# Tuning a minibinder against a bacterial sigma factor

Our starting design is a 69-residue minibinder that lays two helices against a mostly helical surface. That surface belongs to an ECF-subfamily RNA polymerase sigma-70 factor from Filimonas lacunae, possibly just one domain of it. Every structure and outcome here comes from computational prediction rather than measurement, and real binding may differ.

The target sequence: MFRMSQFCSIIGHFFYLAREKKLQVPGVPHEYKKIDLQLIAEGDERAFYEFYLQYTATLHTFLRRHSGLEGLEEDIIQETFIRVWLYRDRLPEIENVAGWIYRIASRVYSDHLQREIKRRQRKEGFGTALYDTEQTDSTERTHLQQLTLQLHRAVDSLSEHQKKLYWLNREQQMKPAAIAAHLNMPVGTVKNQLSAALREIREHMMDAGFSSL

The starting binder: MSSSSSSKKRKLRAIDDNFDRRLDKVFAAYDEFMDSGDGSNSAEVREEYDEALHKLFDERIDAIIKANQ

The predicted pose of the binder on its target:
Amino acid sequence: MFRMSQFCSIIGHFFYLAREKKLQVPGVPHEYKKIDLQLIAEGDERAFYEFYLQYTATLHTFLRRHSGLEGLEEDIIQETFIRVWLYRDRLPEIENVAGWIYRIASRVYSDHLQREIKRRQRKEGFGTALYDTEQTDSTERTHLQQLTLQLHRAVDSLSEHQKKLYWLNREQQMKPAAIAAHLNMPVGTVKNQLSAALREIREHMMDAGFSSL
Amino acid sequence: MSSSSSSKKRKLRAIDDNFDRRLDKVFAAYDEFMDSGDGSNSAEVREEYDEALHKLFDERIDAIIKANQ
Repeated sequence: MFRMSQFCSIIGHFFYLAREKKLQVPGVPHEYKKIDLQLIAEGDERAFYEFYLQYTATLHTFLRRHSGLEGLEEDIIQETFIRVWLYRDRLPEIENVAGWIYRIASRVYSDHLQREIKRRQRKEGFGTALYDTEQTDSTERTHLQQLTLQLHRAVDSLSEHQKKLYWLNREQQMKPAAIAAHLNMPVGTVKNQLSAALREIREHMMDAGFSSL
Repeated sequence: MSSSSSSKKRKLRAIDDNFDRRLDKVFAAYDEFMDSGDGSNSAEVREEYDEALHKLFDERIDAIIKANQ
């Protein structure tokens, strides 16, 4: 289970700042704290929350302009950052993080769009717009709930060794170095095996129809 | 109709590849401009790149809808 309820405004990239304000701020010091992508890769949820805050306002504004799925902006943002979190081990290697996030958000949006198209084809009633969310079946899970459920299933499908490493990292909040000491393993081996577990989770999610990129 | 399904998969992949290439170009051009400029008109330039991003997104959506016809 991933929580995204914490809120803190941190401005660490000029691209993000200029987009949000649309104003020049004369004499603003360059005292931005660089978000440590390596900490996120190691499972640091506080670092990830700060990363989320840096991009969420920009994405919200971006998605609002594309109102074909009005009312789903928050769900799409949350699903986007769940996917970013699933790829956290790759974050330090991403050259253009903003572009990468937009790519993921576009694909999450497309997943919702294709589901809506299929839903309307199944009903044979095309009097409703593609972005009509008022006809949601009250007994069906939302797309975000389905994503979360599938994530739990993916974790359950890991080998017992992979599950142990994953849950030490997630449930006990142990960084790779602490896990390595706990299990008497090299840190590099722990990092590689956690990354392999994440890759297996991502593959399971893709096989279940959840696009990752 | 496996031929139709296979054709749809190829179309969707091509749409994604085209979007990825164009998105990378937009961000590369933006980064180059910000590196070379003094920022005197950066708000207007940022809005132009923002509009380019929205256009790319709209074109991708339209292509996906067309591919599902």

On the binder's first helix, Asp20 and Asp24 form salt bridges with target Arg103, while Phe19, Leu23 and Phe27 lie along the target from Asn96 to Ser106. The second helix sets His54 and Phe57 against target Phe62 and His66, then runs past Tyr109 toward Ile117.

Each trial makes one or more replacements in the binder and is compared with the baseline, the best design so far.

## Trial 1: R46K, D50R and F57Y

We begin on the second helix. Binder Arg46 and Asp50 have no lasting contact with the target, while Phe57 rests against target Phe62, His66, Ser106 and Tyr109.

Once this variant is considered, binding is expected to decrease. The model cannot place it reliably, so we have no new contacts to read. Tyrosine's hydroxyl may sit awkwardly in an enclosed site, but the charge reversal at position 50 could also be responsible.

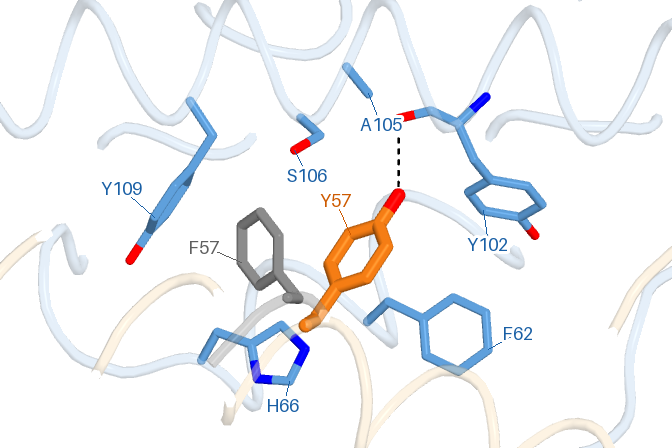
F57Y near target Phe62, His66, Ser106 and Tyr109, with the old side chain gray, the new one orange and the target's residues blue. These views use one predicted model apiece and draw its polar contacts as dashes; only those that persist from model to model count as bonds in the text.

## Trial 2: S40N and I61F

Binder Ser40 is in a loop, with no regular partner on the target. Ile61, on the second helix, leans on target Tyr109.

Consider this pair, which tends to worsen predicted binding and leaves the binder's position uncertain. A rigid ring may fit poorly where the branched isoleucine sits, though we cannot exclude the loop replacement.

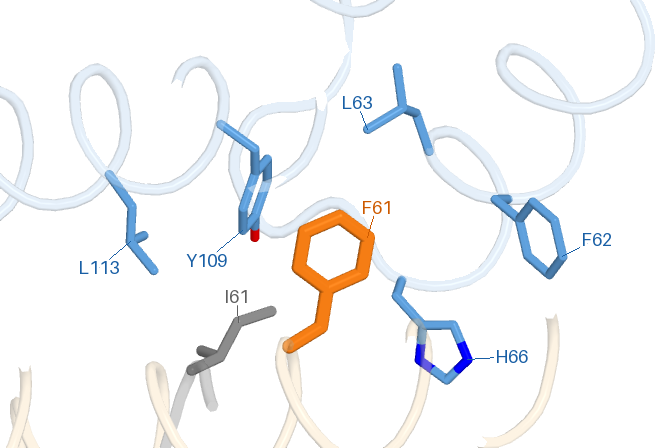
I61F among target Phe62, Leu63, His66, Tyr109 and Leu113.

## Trial 3: D20A

Now to the first helix, where binder Asp20 lies against target Arg103 and forms salt bridges with both Arg103 and Arg107.

Should the binder carry D20A, its affinity is predicted to fall. No dependable arrangement emerges. Alanine has no charge to offer the arginines, so the lost salt bridges are the likely cause.

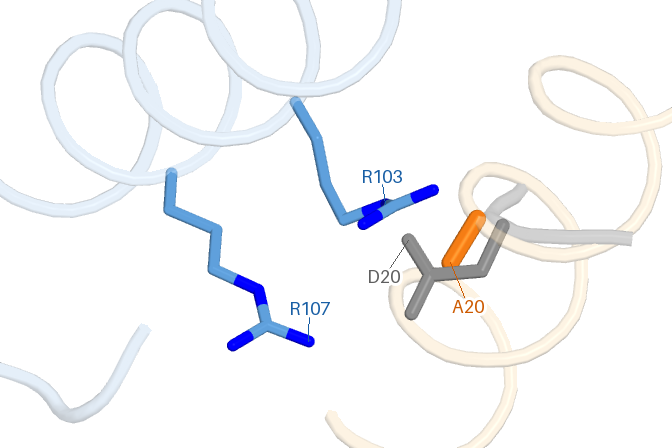
D20A beside target Arg103 and Arg107.

## Trial 4: F57A

Here binder Phe57 changes alone. Recall that its ring meets target Phe62, His66, Ser106 and Tyr109.

The F57A variant's modelled binding underperforms the baseline, and its placement is unclear. A methyl group probably leaves too much of this hydrophobic site empty.

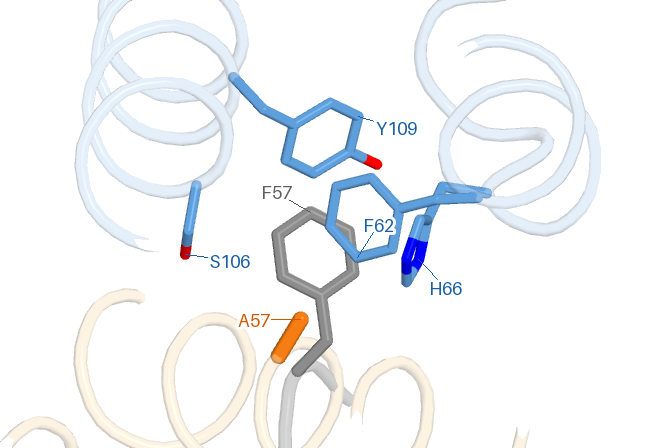
F57A with target Phe62, His66, Ser106 and Tyr109.

## Trial 5: I64L

Farther along the second helix, binder Ile64 touches target Gln114. Leucine has the same atoms but branches farther from the backbone.

As a result of I64L, predicted affinity is lost, and the model gives no trustworthy complex. Shape may matter here, but the contacts do not explain the result.

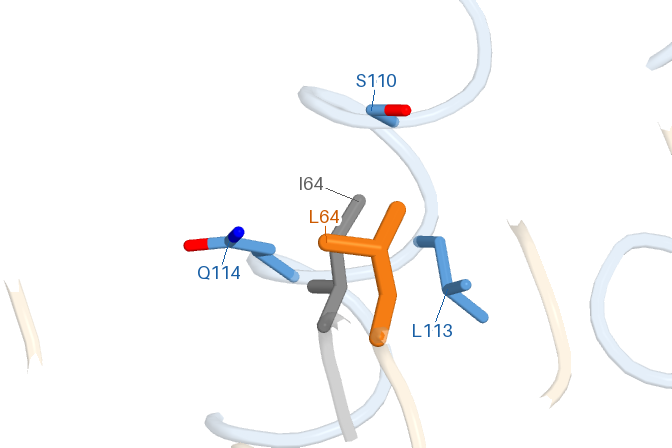
I64L near target Ser110, Leu113 and Gln114.

## Trial 6: F27Q, Y49F and R60V

Binder Phe27 covers target Asn96, Ala98, Gly99 and Tyr102, while Tyr49 makes no consistent contact. Binder Arg60 hydrogen-bonds to target Ser106 and Ser110, close to the like charge of Arg107.

With these three in place, computed affinity worsens and the pose is unresolved. Glutamine gives up a broad nonpolar face, and valine's side chain cannot form hydrogen bonds. Either could account for it.

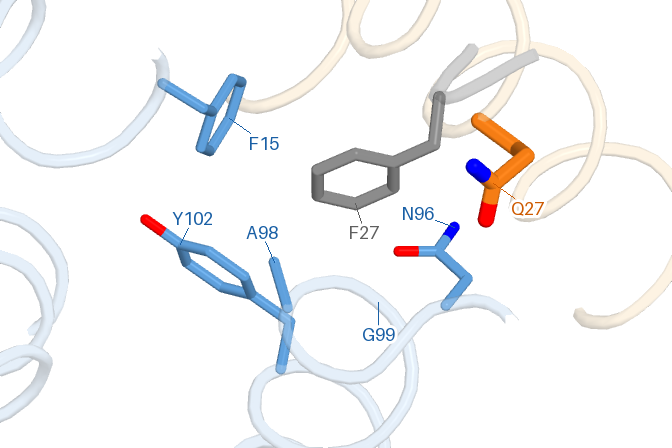
F27Q laid onto the baseline's pose, near target Asn96, Ala98, Gly99 and Tyr102.

## Trial 7: D50N, F57W and I61L

Binder Asp50 has no stable partner, Phe57 occupies the site between target Phe62 and Tyr109, and Ile61 also touches that tyrosine.

Once these replacements are considered, binding is expected to decrease relative to the baseline. We again lack a reliable structure. Tryptophan may be too bulky, especially beside a reshaped position 61, but this trial cannot separate the effects.

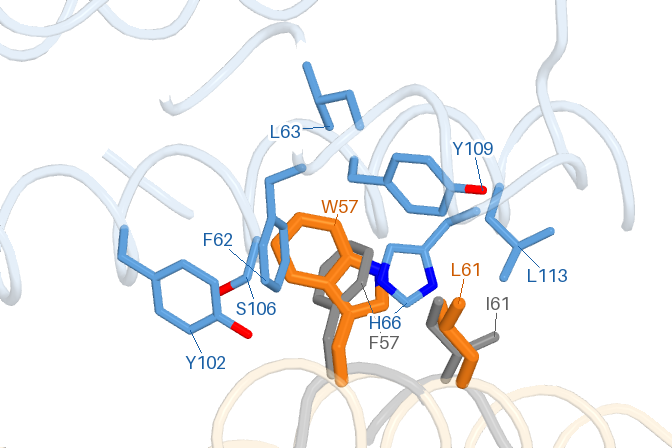
F57W and I61L among target Phe62, His66, Ser106, Tyr109 and Leu113.

## Trial 8: N68Y

At the end of the second helix, binder Asn68 rests on target Ile117.

Consider N68Y, which tends to improve predicted binding. The tyrosine lies across target Gln114, Ile117 and Lys118, hydrogen-bonds to Gln114, and makes a backbone-mediated hydrogen bond with Gln121. A large ring with a polar tip seems well suited to this mix of hydrocarbon and amide groups. We carry N68Y forward into the baseline.

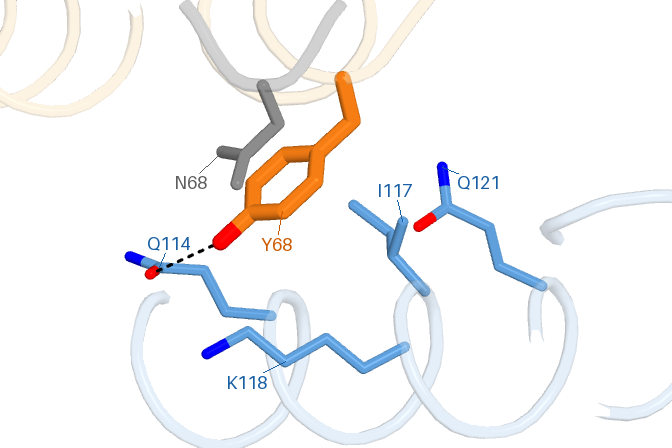
N68Y with target Gln114, Ile117, Lys118 and Gln121.

## Trial 9: F57L

We return to binder Phe57, against target Phe62, His66, Ser106 and Tyr109. Leucine is also hydrophobic, but smaller and not aromatic.

Should the binder carry F57L, its predicted affinity falls sharply. The model cannot settle on a placement. With these particular neighbours, leucine may not make up for the ring's packing.

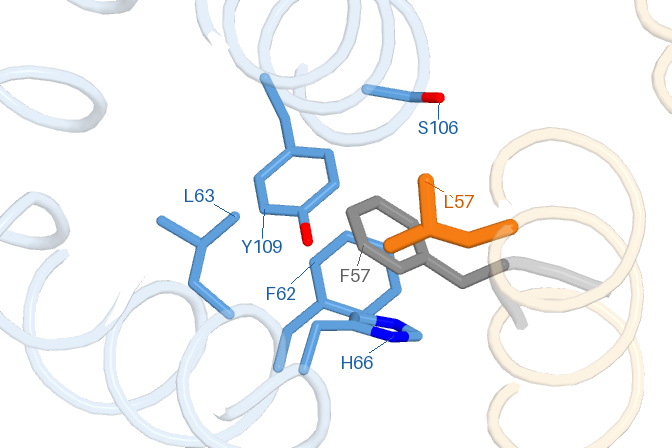
F57L amid target Phe62, Leu63, His66, Ser106 and Tyr109.

## Trial 10: H54A

Binder His54, on the second helix, nestles against target Phe62, Arg65 and His66, hydrogen-bonding to the latter two.

The H54A variant is predicted to underperform the baseline in binding, with no well-defined pose. Histidine supplies both a flat surface and polar nitrogens for this target loop, and alanine presumably substitutes for neither.

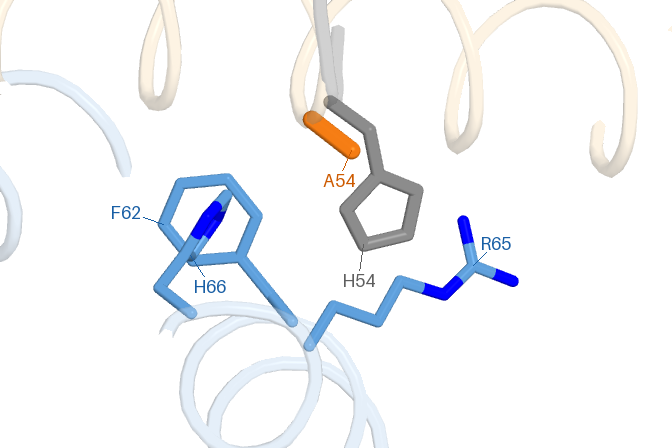
H54A near target Phe62, Arg65 and His66.

## Trial 11: L12A and D20E

On the first helix, binder Leu12 only grazes target Gln114, while Asp20 pairs with target Arg103 and Arg107.

As a result of these replacements, a great deal of predicted affinity is lost, and the arrangement becomes uncertain. Glutamate keeps the charge, but its extra carbon may misplace it. Trimming Leu12 could also matter.

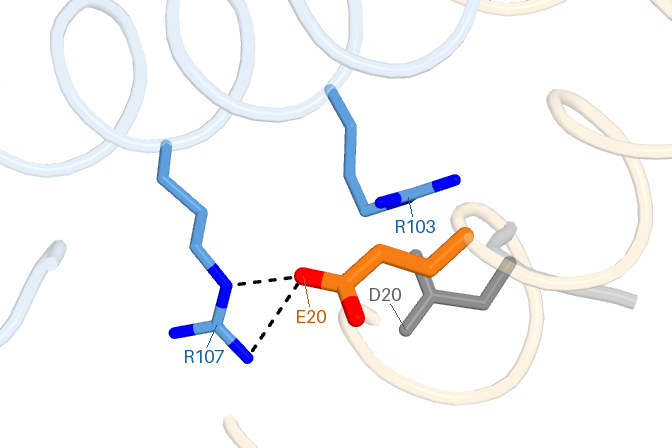
D20E beside target Arg103 and Arg107.

## Trial 12: L23M, L53M and R60Q

Binder Leu23 contacts target Tyr102 and Arg103, and Leu53 also meets Tyr102. Binder Arg60 hydrogen-bonds to target Ser110 and remains near Arg107.

With these three made, computed affinity worsens. Both methionines keep the leucines' partners, and Met23 adds target Gly99. But binder Gln60 merely brushes target Ser106, and binder His54 loses its hydrogen bond to target His66, although binder Asp58 now lies against that histidine. The lost hydrogen bonds may outweigh the added packing.

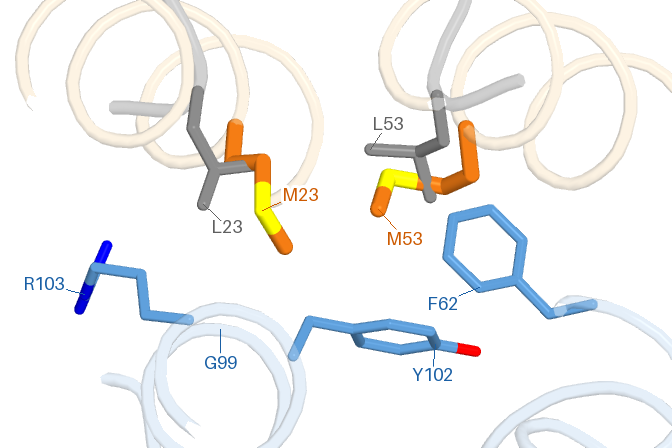
L23M and L53M near target Phe62, Gly99, Tyr102 and Arg103.

## Trial 13: D50Q and D58Q

Two acids on the second helix become amides. Binder Asp50 has no persistent contact, and Asp58 hydrogen-bonds to target His66.

Once this variant is considered, binding is expected to increase greatly. Binder Gln58 keeps that hydrogen bond, and Gln50 lightly touches target Phe62. Binder Phe57 gains target Leu63 and Tyr102, while Phe27 loses target Asn96.

Neutral, longer side chains may let the helix settle closer to the hydrophobic patch, although these modest shifts hardly explain so large a gain. Neither replacement gets sole credit, and both join the baseline.

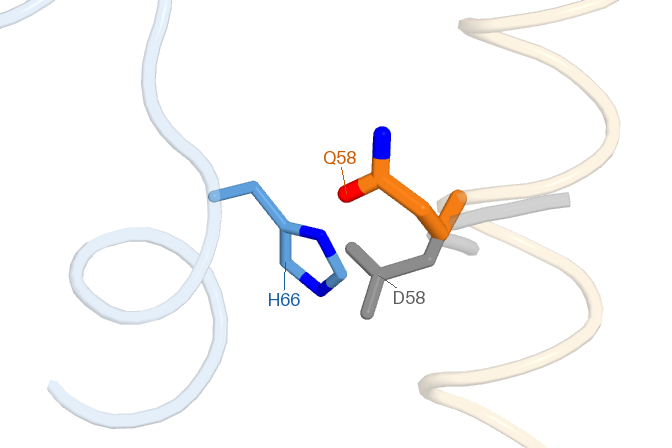
D58Q beside target His66.

## Trial 14: E51Q, F57L and R60K

Binder Glu51 forms a salt bridge with target Arg65. Binder Phe57 now contacts target Phe62, Leu63, His66, Tyr102, Ser106 and Tyr109, while Arg60 sits near the positive charge of target Arg107.

Consider this combination, which tends to improve predicted binding, so all three enter the baseline. Binder Lys60 hydrogen-bonds to target Ser106 and Ser110, with the close like-charge contact gone. Leu57 keeps its partners except the tyrosines, and Gln51 gives up the salt bridge.

Elsewhere, binder Phe19 shifts from target Tyr102 to Phe62, and Asp20 and Leu23 gain packing. Binder Leu53 and His54 lose hydrogen bonds with target Tyr102 and Arg65, respectively.

Notice that F57L alone was strongly disfavoured in trial 9. Its effect probably depends on its neighbours, or the other replacements outweigh its cost.

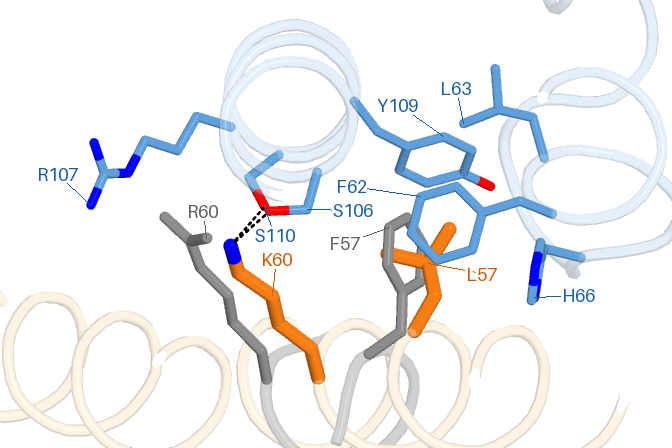
F57L and R60K with target Phe62, Leu63, His66, Ser106, Arg107 and Ser110.

## Trial 15: K60S, I61Q and Y68Q

Binder Lys60 bonds to target Ser106 and Ser110, and Ile61 rests on target His66, Tyr109 and Leu113. Binder Tyr68 spans the target from Gln114 to Gln121.

Should the binder carry all three replacements, its affinity is expected to fall steeply. No credible pose is found. Serine probably lacks lysine's reach, and the glutamines give up nonpolar surface, but we cannot apportion the loss.

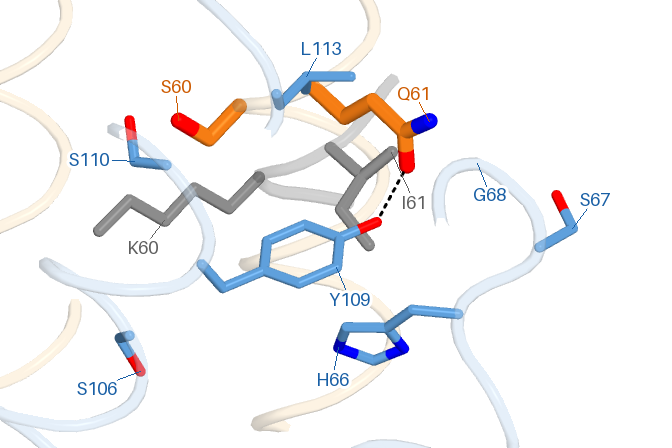
I61Q and K60S near target His66, Ser106, Tyr109, Ser110 and Leu113.

## What this target wants

The best design comes from trial 14 and carries D50Q, E51Q, F57L, D58Q, R60K and N68Y. It is predicted to bind far better than the start, with a confidently modelled interface.

Its sequence: MSSSSSSKKRKLRAIDDNFDRRLDKVFAAYDEFMDSGDGSNSAEVREEYQQALHKLLQEKIDAIIKAYQ

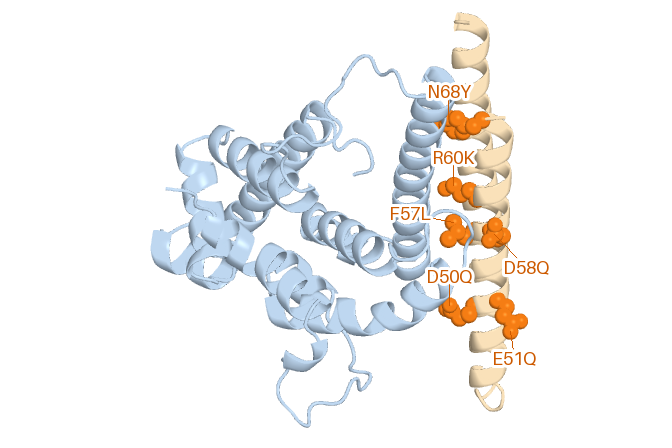
The whole final complex, with the target pale blue, the binder pale orange and the side chains that differ from the start as orange spheres.

On the binder's first helix, the predictions favor aspartate at 20, facing target Arg103 and Arg107, supported by Asp24. Hydrophobic binder residues at 19, 23 and 27, with Leu53 from the second helix, cover the area around target Phe62, Gly99 and Tyr102.

On the second helix, they favor histidine at 54 for target His66, and glutamines at 50 and 58 as a pair, with Gln50 hydrogen-bonding to target Tyr102 in the final model. Position 57 suits phenylalanine or, in the final setting, leucine. The preferred design has lysine at 60 reaching the target's serines, isoleucines at 61 and 64 against target Leu113, and tyrosine at 68 over target Gln114, Ile117 and Lys118.

The predictions argue against alanine at 20, 54 or 57 and leucine at 64. More tentatively, because these appear only in combinations, they disfavor glutamate at 20, larger rings at 57, glutamine at 27, shorter neutral residues at 60 and replacing Ile61.